The target is an OB-fold domain-containing protein from Pseudonocardia.

Target sequence: MSATTAPDSGPWLPDITWPILEAFWAAAREGRLVFPRCTACGRYQWYPQAMCPACRAMAFEWDEVRREGYVFSHTTLRRSFVPGEDGEQARHIVLVKFVHVPGVTLVTNVRGDMAPRVDLRARIAFDQVAPGVSLPVSELFED

Starting nanobody, numbered sequentially along the chain: DVQLVESGGGLVQPGGSLRLSCAASESTFSNYPMAWYRQGPGEQRELVAVILLAGGTYYADSVKGRFTISRDNAKNMVYLLMSNLRPEDTAVYYCNRQEEGPWGQGTQVTVSS

Co-folded model of the target and the binder:
Amino acid sequence: MSATTAPDSGPWLPDITWPILEAFWAAAREGRLVFPRCTACGRYQWYPQAMCPACRAMAFEWDEVRREGYVFSHTTLRRSFVPGEDGEQARHIVLVKFVHVPGVTLVTNVRGDMAPRVDLRARIAFDQVAPGVSLPVSELFED
Amino acid sequence: DVQLVESGGGLVQPGGSLRLSCAASESTFSNYPMAWYRQGPGEQRELVAVILLAGGTYYADSVKGRFTISRDNAKNMVYLLMSNLRPEDTAVYYCNRQEEGPWGQGTQVTVSS
């Protein structure tokens, strides 16, 4: 579903304009990575909920965090070749964690050709996939 | 329930060394990144070092090159070797699974001439 055709009013349909996520998407449009932190206990939460699951407080702040994390887990999807194309095409998906943002796991595609490996460094970047819609992706690199 | 017990702290002269130990009770210890934190008087607890699942490490800039984190998954132990200690390293040191509490009692490190 793309932002240009998504039904805005369907409560169970995905929509990038959901109010709870607005801070995330607004920051993503500026290339900034933000996560919500409970102001009572300091725990970060992803995916956000109205109530902190650890201490049940309902007050959060959205902190800009460093965009460098590490590969916690990964998988590779391989596709059948389209006739007339060279080579095998693979798509990597990584679960990225952040040493400064405990408790958060971000799932992204990998930008570029480096194959994922557990503990490999990941820099979060943002790909504009539609007007006003930027999705997180990971650029992998060695220390 | 998991308990984390820190030990190895003490009083040391500037330039000295200490080795901190963290013993985890029973857990799937190897399934978690493990970290050392420290908290000075009147300060927020700060991250010092992390050891990741496949042995990758992270260090705060203030300790990089002086501290070394390591783990022994068979013994459920995490270590912090601290070298070239400075007065600003004075703090209570805690280990944790790089999540949230509960925290242990910590181990006091005091660097003073």

Nothing here is measured: every structure and every effect on binding is a computed prediction.

## Candidate 1: CDR3

Does swapping the binder's Glu100 to Asp lose affinity for the target?

Result: No, it is predicted to gain affinity, and becomes the baseline, the best design so far.

Glu100 lies against the target's Arg43 and forms a salt bridge with it. The shorter Asp keeps the contact but loses the bridge, so the contacts don't explain the gain.

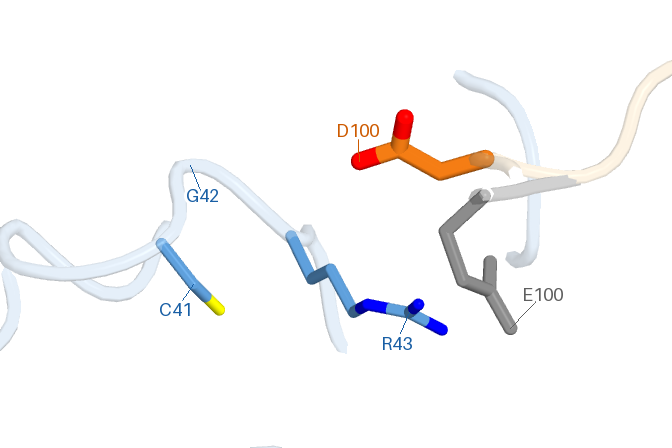
Glu100 to Asp near the target's Cys41, Gly42 and Arg43, with the old side chain gray, the new one orange and target residues blue. In every panel, a dashed line is a polar contact in that particular model; the discussion ignores those that don't recur across predictions.

## Candidate 2: CDR1

Is the Pro33 to Val variant a stronger binder?

Result: No, it is predicted to be weaker, and Pro33 stays.

The binder's proline rests against the target's Phe72. Valine gives that up and only grazes the target's Tyr70. Both side chains are small and nonpolar, but proline's ring also restrains the backbone, which may matter here.

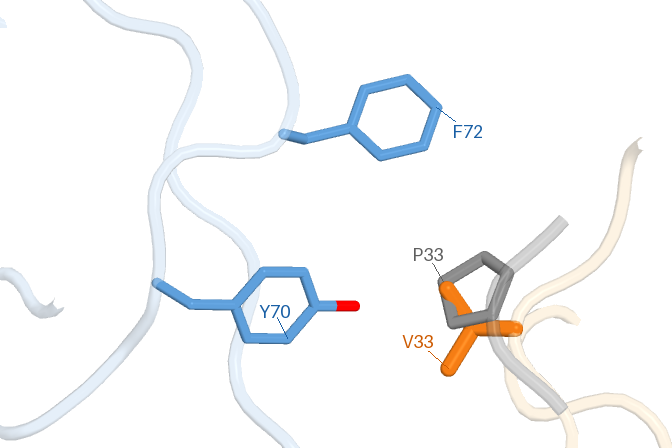
Pro33 to Val beside the target's Tyr70 and Phe72.

## Candidate 3: CDR3

Imagine the baseline with only Gln98 changed to His. How would its affinity compare?

Result: Predicted affinity is lower, so Gln98 stays.

Both residues touch the target's Val99 and hydrogen-bond to its backbone. However, the binder's Val50 loses contact with Val99, suggesting that the stiffer ring shifts the surrounding fit.

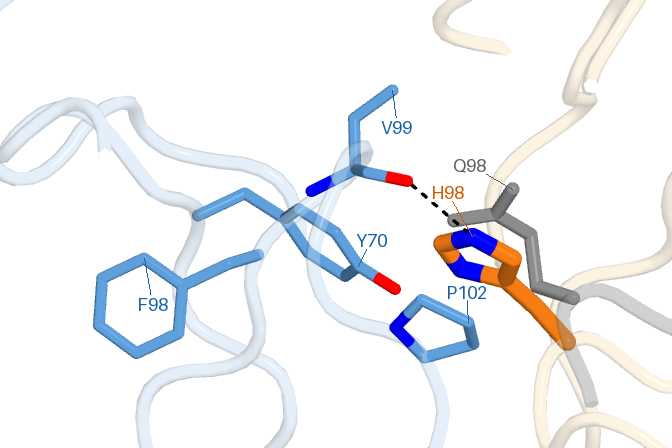
Gln98 to His among the target's Tyr70, Phe98, Val99 and Pro102.

## Candidate 4: CDR3

Does Asp100 to Gly help or harm binding?

Result: It helps in the prediction, and Gly100 joins the baseline.

Aspartate's contact with the target's Arg43 gives way to a hydrogen bond from the binder's backbone. Glycine may let the loop settle more comfortably. An acid looks like the natural partner for arginine, yet this position does better without one.

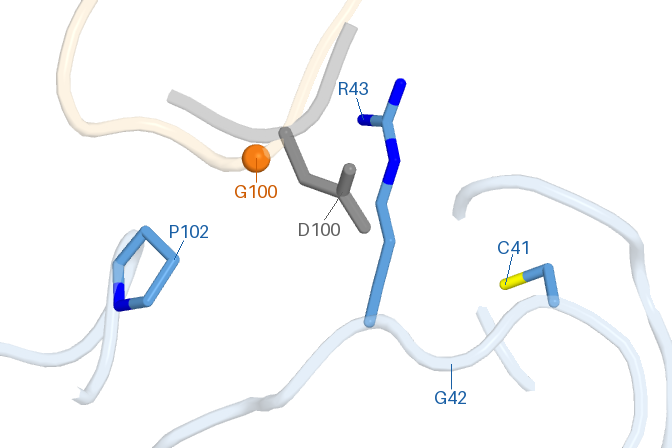
Asp100 to Gly near the target's Cys41, Gly42, Arg43 and Pro102.

## Candidate 5: CDR3

With Gly100 in place, is Gln98 to His a gain, a loss or neutral?

Result: A predicted loss, and the baseline stands.

Histidine keeps the interactions with the target's Val99 but lacks the backbone-to-backbone hydrogen bond that Gln98 now makes with the target's Gly103. The binder's Leu47 and Val50 leave Val99, and Gly100 loses its bond to Arg43. The binder's Glu99 picks up the target's Lys97 and Pro102, apparently too little to compensate.

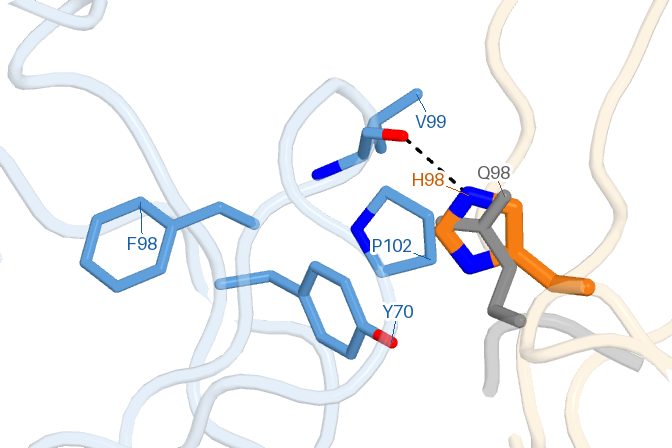
Gln98 to His with the target's Tyr70, Phe98, Val99 and Pro102.

## Candidate 6: CDR2 and CDR3

Does combining Leu52 to Phe with Gln98 to Asn cost affinity?

Result: Yes, predicted affinity falls sharply, and neither swap is kept.

In the baseline, Leu52 sits against the target's Tyr70 and Asp119, while Gln98 bonds to its Val99 and Gly103. The variant cannot be placed reliably on the target. Phenylalanine may be too bulky or asparagine too short, but the pair doesn't separate those possibilities.

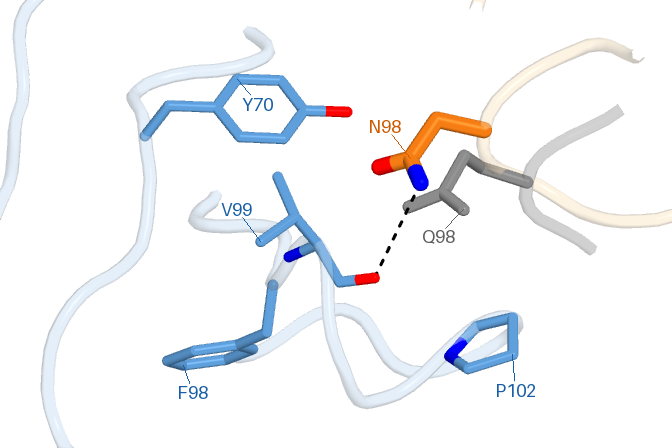
Gln98 to Asn near the target's Tyr70, Phe98, Val99 and Pro102.

## Candidate 7: CDR1

Does Pro33 to Thr make a stronger binder?

Result: No, a much weaker one is predicted, and it is set aside.

Threonine loses proline's contact with the target's Phe72 and only brushes Tyr70. The binder's Gly100 also loses its hydrogen bond to Arg43. A polar, branched side chain seems a poor substitute for the ring beside these aromatics.

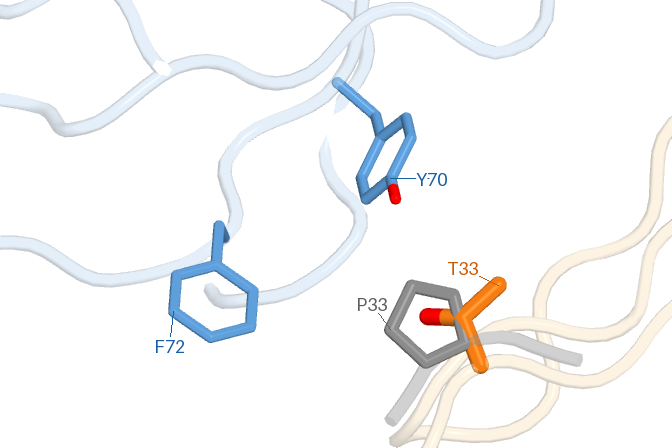
Pro33 to Thr beside the target's Tyr70 and Phe72.

## Candidate 8: CDR1

Suppose the Gly100 baseline differs only by Pro33 to Val. How would its affinity compare?

Result: Predicted affinity is far lower, so Pro33 remains.

Valine settles against the target's Tyr70 instead of Phe72. Over in CDR3, Gln98 loses its backbone bond to the target's Gly103, and Gly100 its bond to Arg43. Position 33 may therefore influence how another loop meets the target.

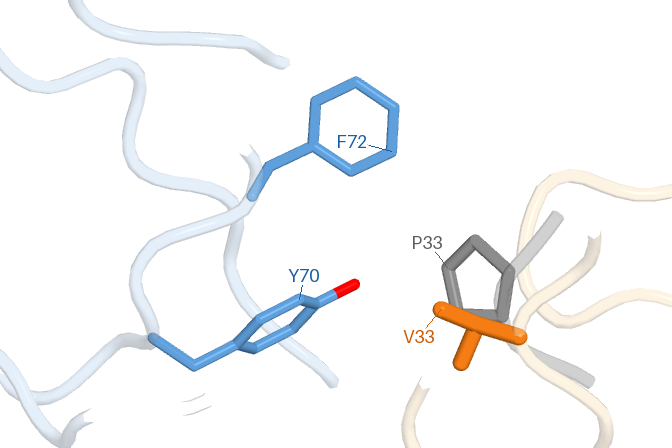
Pro33 to Val with the target's Tyr70 and Phe72.

## Candidate 9: CDR2

Put plainly, does Leu52 to Tyr help or harm binding?

Result: It is predicted to do serious harm, and Leu52 stays.

Leucine fits against the target's Tyr70 and Asp119, whereas the tyrosine variant yields no dependable complex. As this swap comes alone, it suggests that the spot suits a compact aliphatic side chain better than a broad ring.

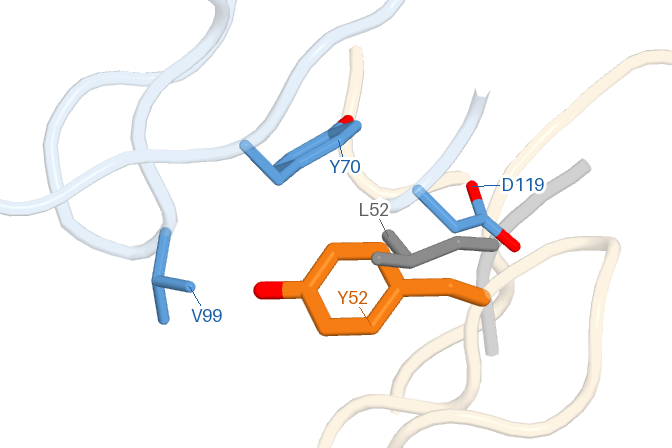
Leu52 to Tyr near the target's Tyr70, Val99 and Asp119.

## Candidate 10: CDR1 and CDR2

Is Thr28 to Asn together with Gly56 to Arg a gain, a loss or neutral?

Result: A predicted gain, and both swaps enter the baseline.

Position 28 makes no lasting target contact either way. Arg56 keeps glycine's backbone hydrogen bond to the target's Asp119, lies along Asp119 and Arg121, and reaches Asp143 for a salt bridge. It also brings positive charge near Arg121, and the binder's Val50 loses touch with Val99. The new contacts make arginine the likelier contributor, though neither swap is tested alone.

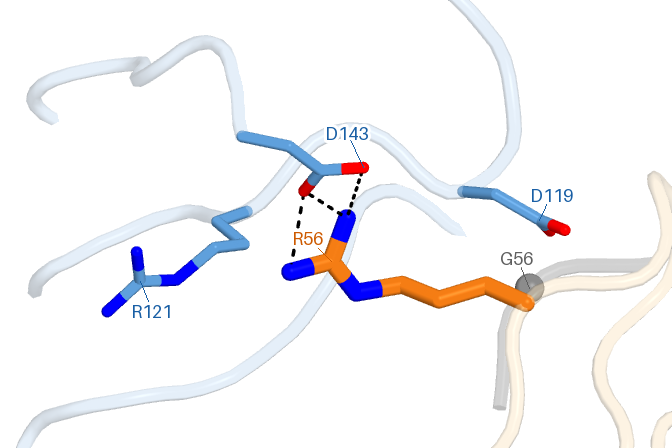
Gly56 to Arg among the target's Asp119, Arg121 and Asp143.

## Candidate 11: CDR1 and CDR3

Does pairing Pro33 to Val with Gln98 to His lose affinity?

Result: No, predicted affinity is roughly preserved, but without a gain neither is kept.

Val33 touches both Tyr70 and Phe72 on the target. His98 keeps the Val99 interactions and adds contact with Pro102, but lacks the Gly103 bond. The binder's Leu47 leaves Val99, while Arg56 moves away from Arg121's like charge. These changes may balance, although it is unclear why two swaps that each hurt earlier baselines are tolerated together.

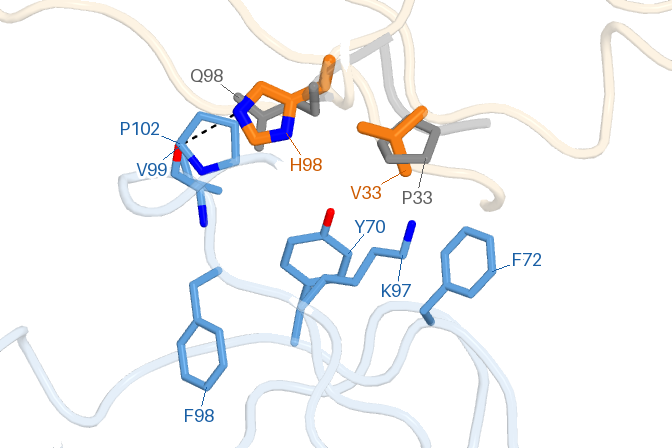
Gln98 to His and Pro33 to Val near the target's Tyr70, Phe72, Lys97, Val99 and Pro102.

## Candidate 12: CDR2 and CDR3

Is a variant with Arg56 to Gly and Gly101 to Pro a stronger binder?

Result: No, it is predicted to bind about as well, and the baseline stands.

Gly56 retains only the backbone bond to the target's Asp119, shedding both the Asp143 salt bridge and the charge clash with Arg121. Gly101 hardly reaches the target's Arg43, but Pro101 nestles against Gly42 and Arg43 and bonds to the latter through its backbone. The binder's Val50 also regains Val99. Gains in one loop may offset losses in the other.

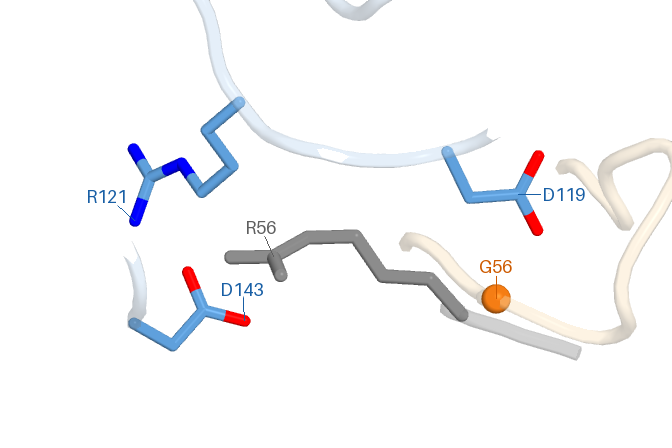
Arg56 to Gly beside the target's Asp119, Arg121 and Asp143.

## Candidate 13: CDR1

Picture the baseline carrying Asn28 and Arg56, changed only by Pro33 to Val. How would its affinity compare?

Result: Predicted affinity is lower, and proline stays.

Valine keeps the target's Phe72 and adds Tyr70. Yet the binder's Leu47 and Gln98 no longer pack against Val99, and Gln98 loses its Gly103 bond. Touching Phe72 is evidently not enough, and proline's shape may help seat the wider interface.

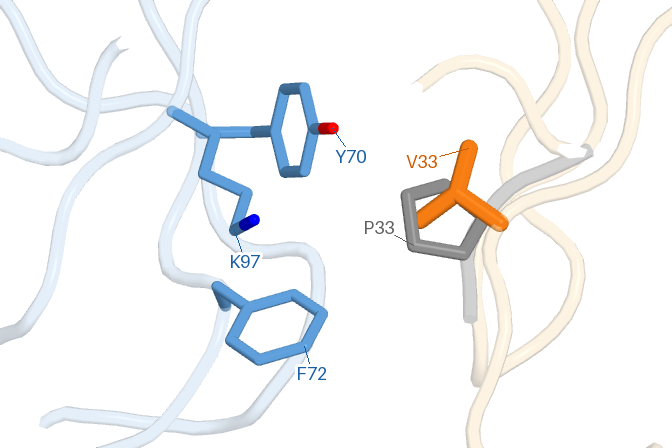
Pro33 to Val near the target's Tyr70, Phe72 and Lys97.

## Candidate 14: CDR2 and CDR3

Do Leu52 to His and Gly101 to Arg together help or harm binding?

Result: The prediction is severe harm, so both are dropped.

No trustworthy binding arrangement emerges. Histidine puts a polar ring where leucine meets the target's Tyr70 and Asp119, and arginine adds positive charge where glycine skims the target's Arg43. Either could be responsible.

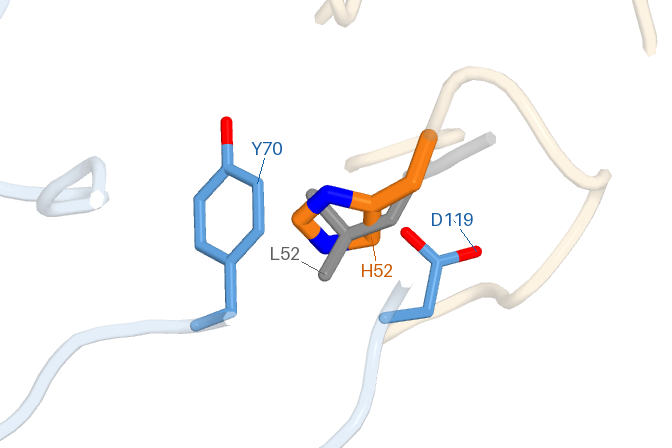
Leu52 to His beside the target's Tyr70 and Asp119.

## Candidate 15: CDR2

Is Leu53 to Ile with Gly55 to Pro a gain, a loss or neutral?

Result: A large predicted loss, and neither is kept.

Like leucine, Ile53 contacts the target's Phe72 and Val118 and makes a backbone bond to Asp119. Pro55 loses glycine's bond to Asp119, as expected for a residue with no backbone NH to donate. The binder's Arg56 also loses its hold on Asp119. Proline is the likelier cause, though it is not isolated.

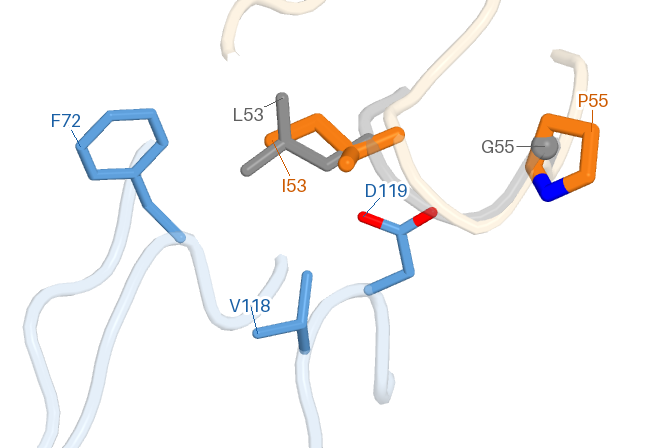
Leu53 to Ile and Gly55 to Pro near the target's Phe72, Val118 and Asp119.

## Candidate 16: CDR2

Does the Gly55 to Ile variant lose affinity?

Result: Yes, a great deal in the prediction, so Gly55 stays.

Glycine's backbone bonds to the target's Asp119, but with isoleucine the binder's placement becomes uncertain. Isoleucine still has a backbone NH, which suggests that the loop also needs glycine's small size or conformational freedom.

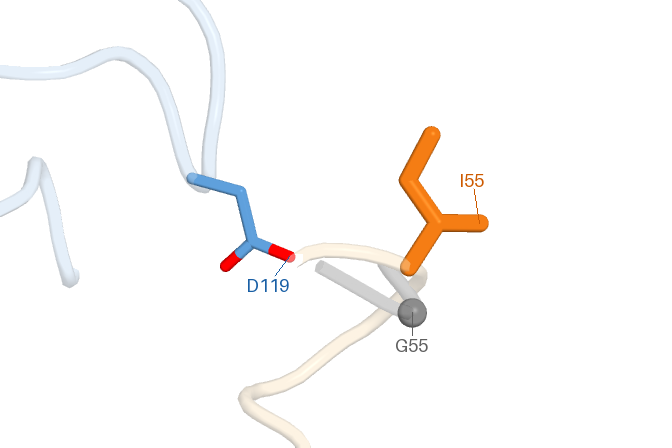
Gly55 to Ile beside the target's Asp119.

## Candidate 17: CDR1

Does Ser30 to Ala strengthen binding?

Result: No, predicted binding is about the same, and Ser30 is retained.

Neither residue touches the target consistently, so removing the hydroxyl plausibly matters little. The binder's Val50 regains contact with the target's Val99, without a clear benefit.

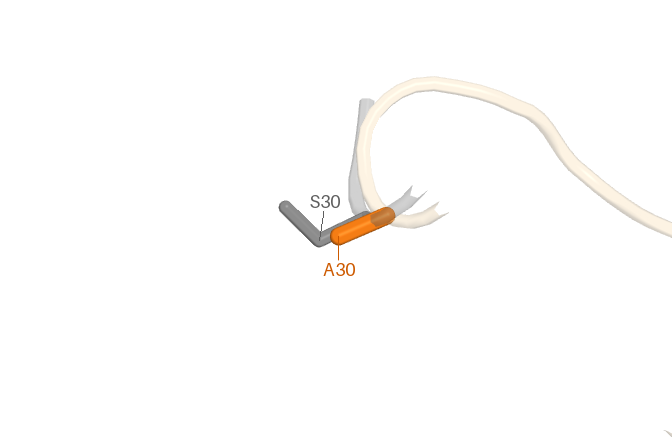
Ser30 to Ala, with no target residue near enough to draw.

## Candidate 18: CDR2 and CDR3

Imagine the baseline with Leu52 to Phe and Gly100 to Glu. How would its affinity compare?

Result: Predicted affinity is far lower, and both swaps are discarded.

Leu52 meets the target's Tyr70 and Asp119, while Gly100 by now only skims Arg43 and Pro102. The variant has no reliably modelled complex. The starting design accommodates Glu100, so suspicion falls mainly on the ring at 52, though the two effects aren't separated.

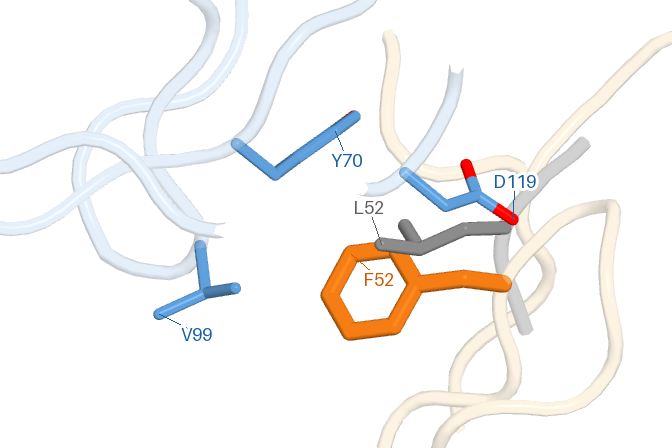
Leu52 to Phe near the target's Tyr70, Val99 and Asp119.

## What this target wants

The best design is candidate 10, which differs from the start by Thr28 to Asn, Gly56 to Arg and Glu100 to Gly. It is predicted to bind far better than the start, with a confidently modelled interface.

Final sequence: DVQLVESGGGLVQPGGSLRLSCAASESNFSNYPMAWYRQGPGEQRELVAVILLAGRTYYADSVKGRFTISRDNAKNMVYLLMSNLRPEDTAVYYCNRQEGGPWGQGTQVTVSS

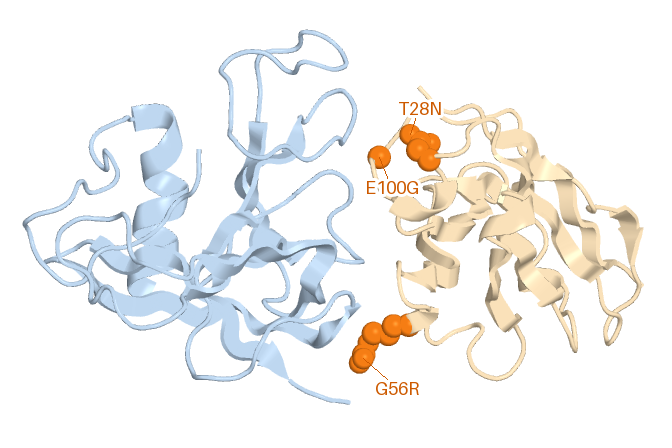
The final complex, with the target pale blue, the binder pale orange and the side chains that differ from the start as orange spheres.

The predictions favor a CDR2 whose backbone, from Leu53 through Arg56, hydrogen-bonds to the target's Asp119. That arrangement goes with glycine at 55 and leucine at 52, against the target's Tyr70. Arginine at 56 adds a salt bridge to Asp143, though a variant with Gly56 and Pro101 does about as well.

They also favor nonpolar contact with the target's Phe72, from the binder's Pro33 and Leu53, and with its Val99, from Leu47, Tyr58 and Gln98. Gln98 additionally bonds to the target's backbone at Val99 and Gly103, and the binder's Glu99 forms a salt bridge with the target's Lys97. At binder position 100, glycine is preferred to an acid.

The swaps to avoid, by these predictions, are aromatic rings at 52, isoleucine and probably proline at 55, and lone replacements of Pro33 with Val or Thr, or of Gln98 with His.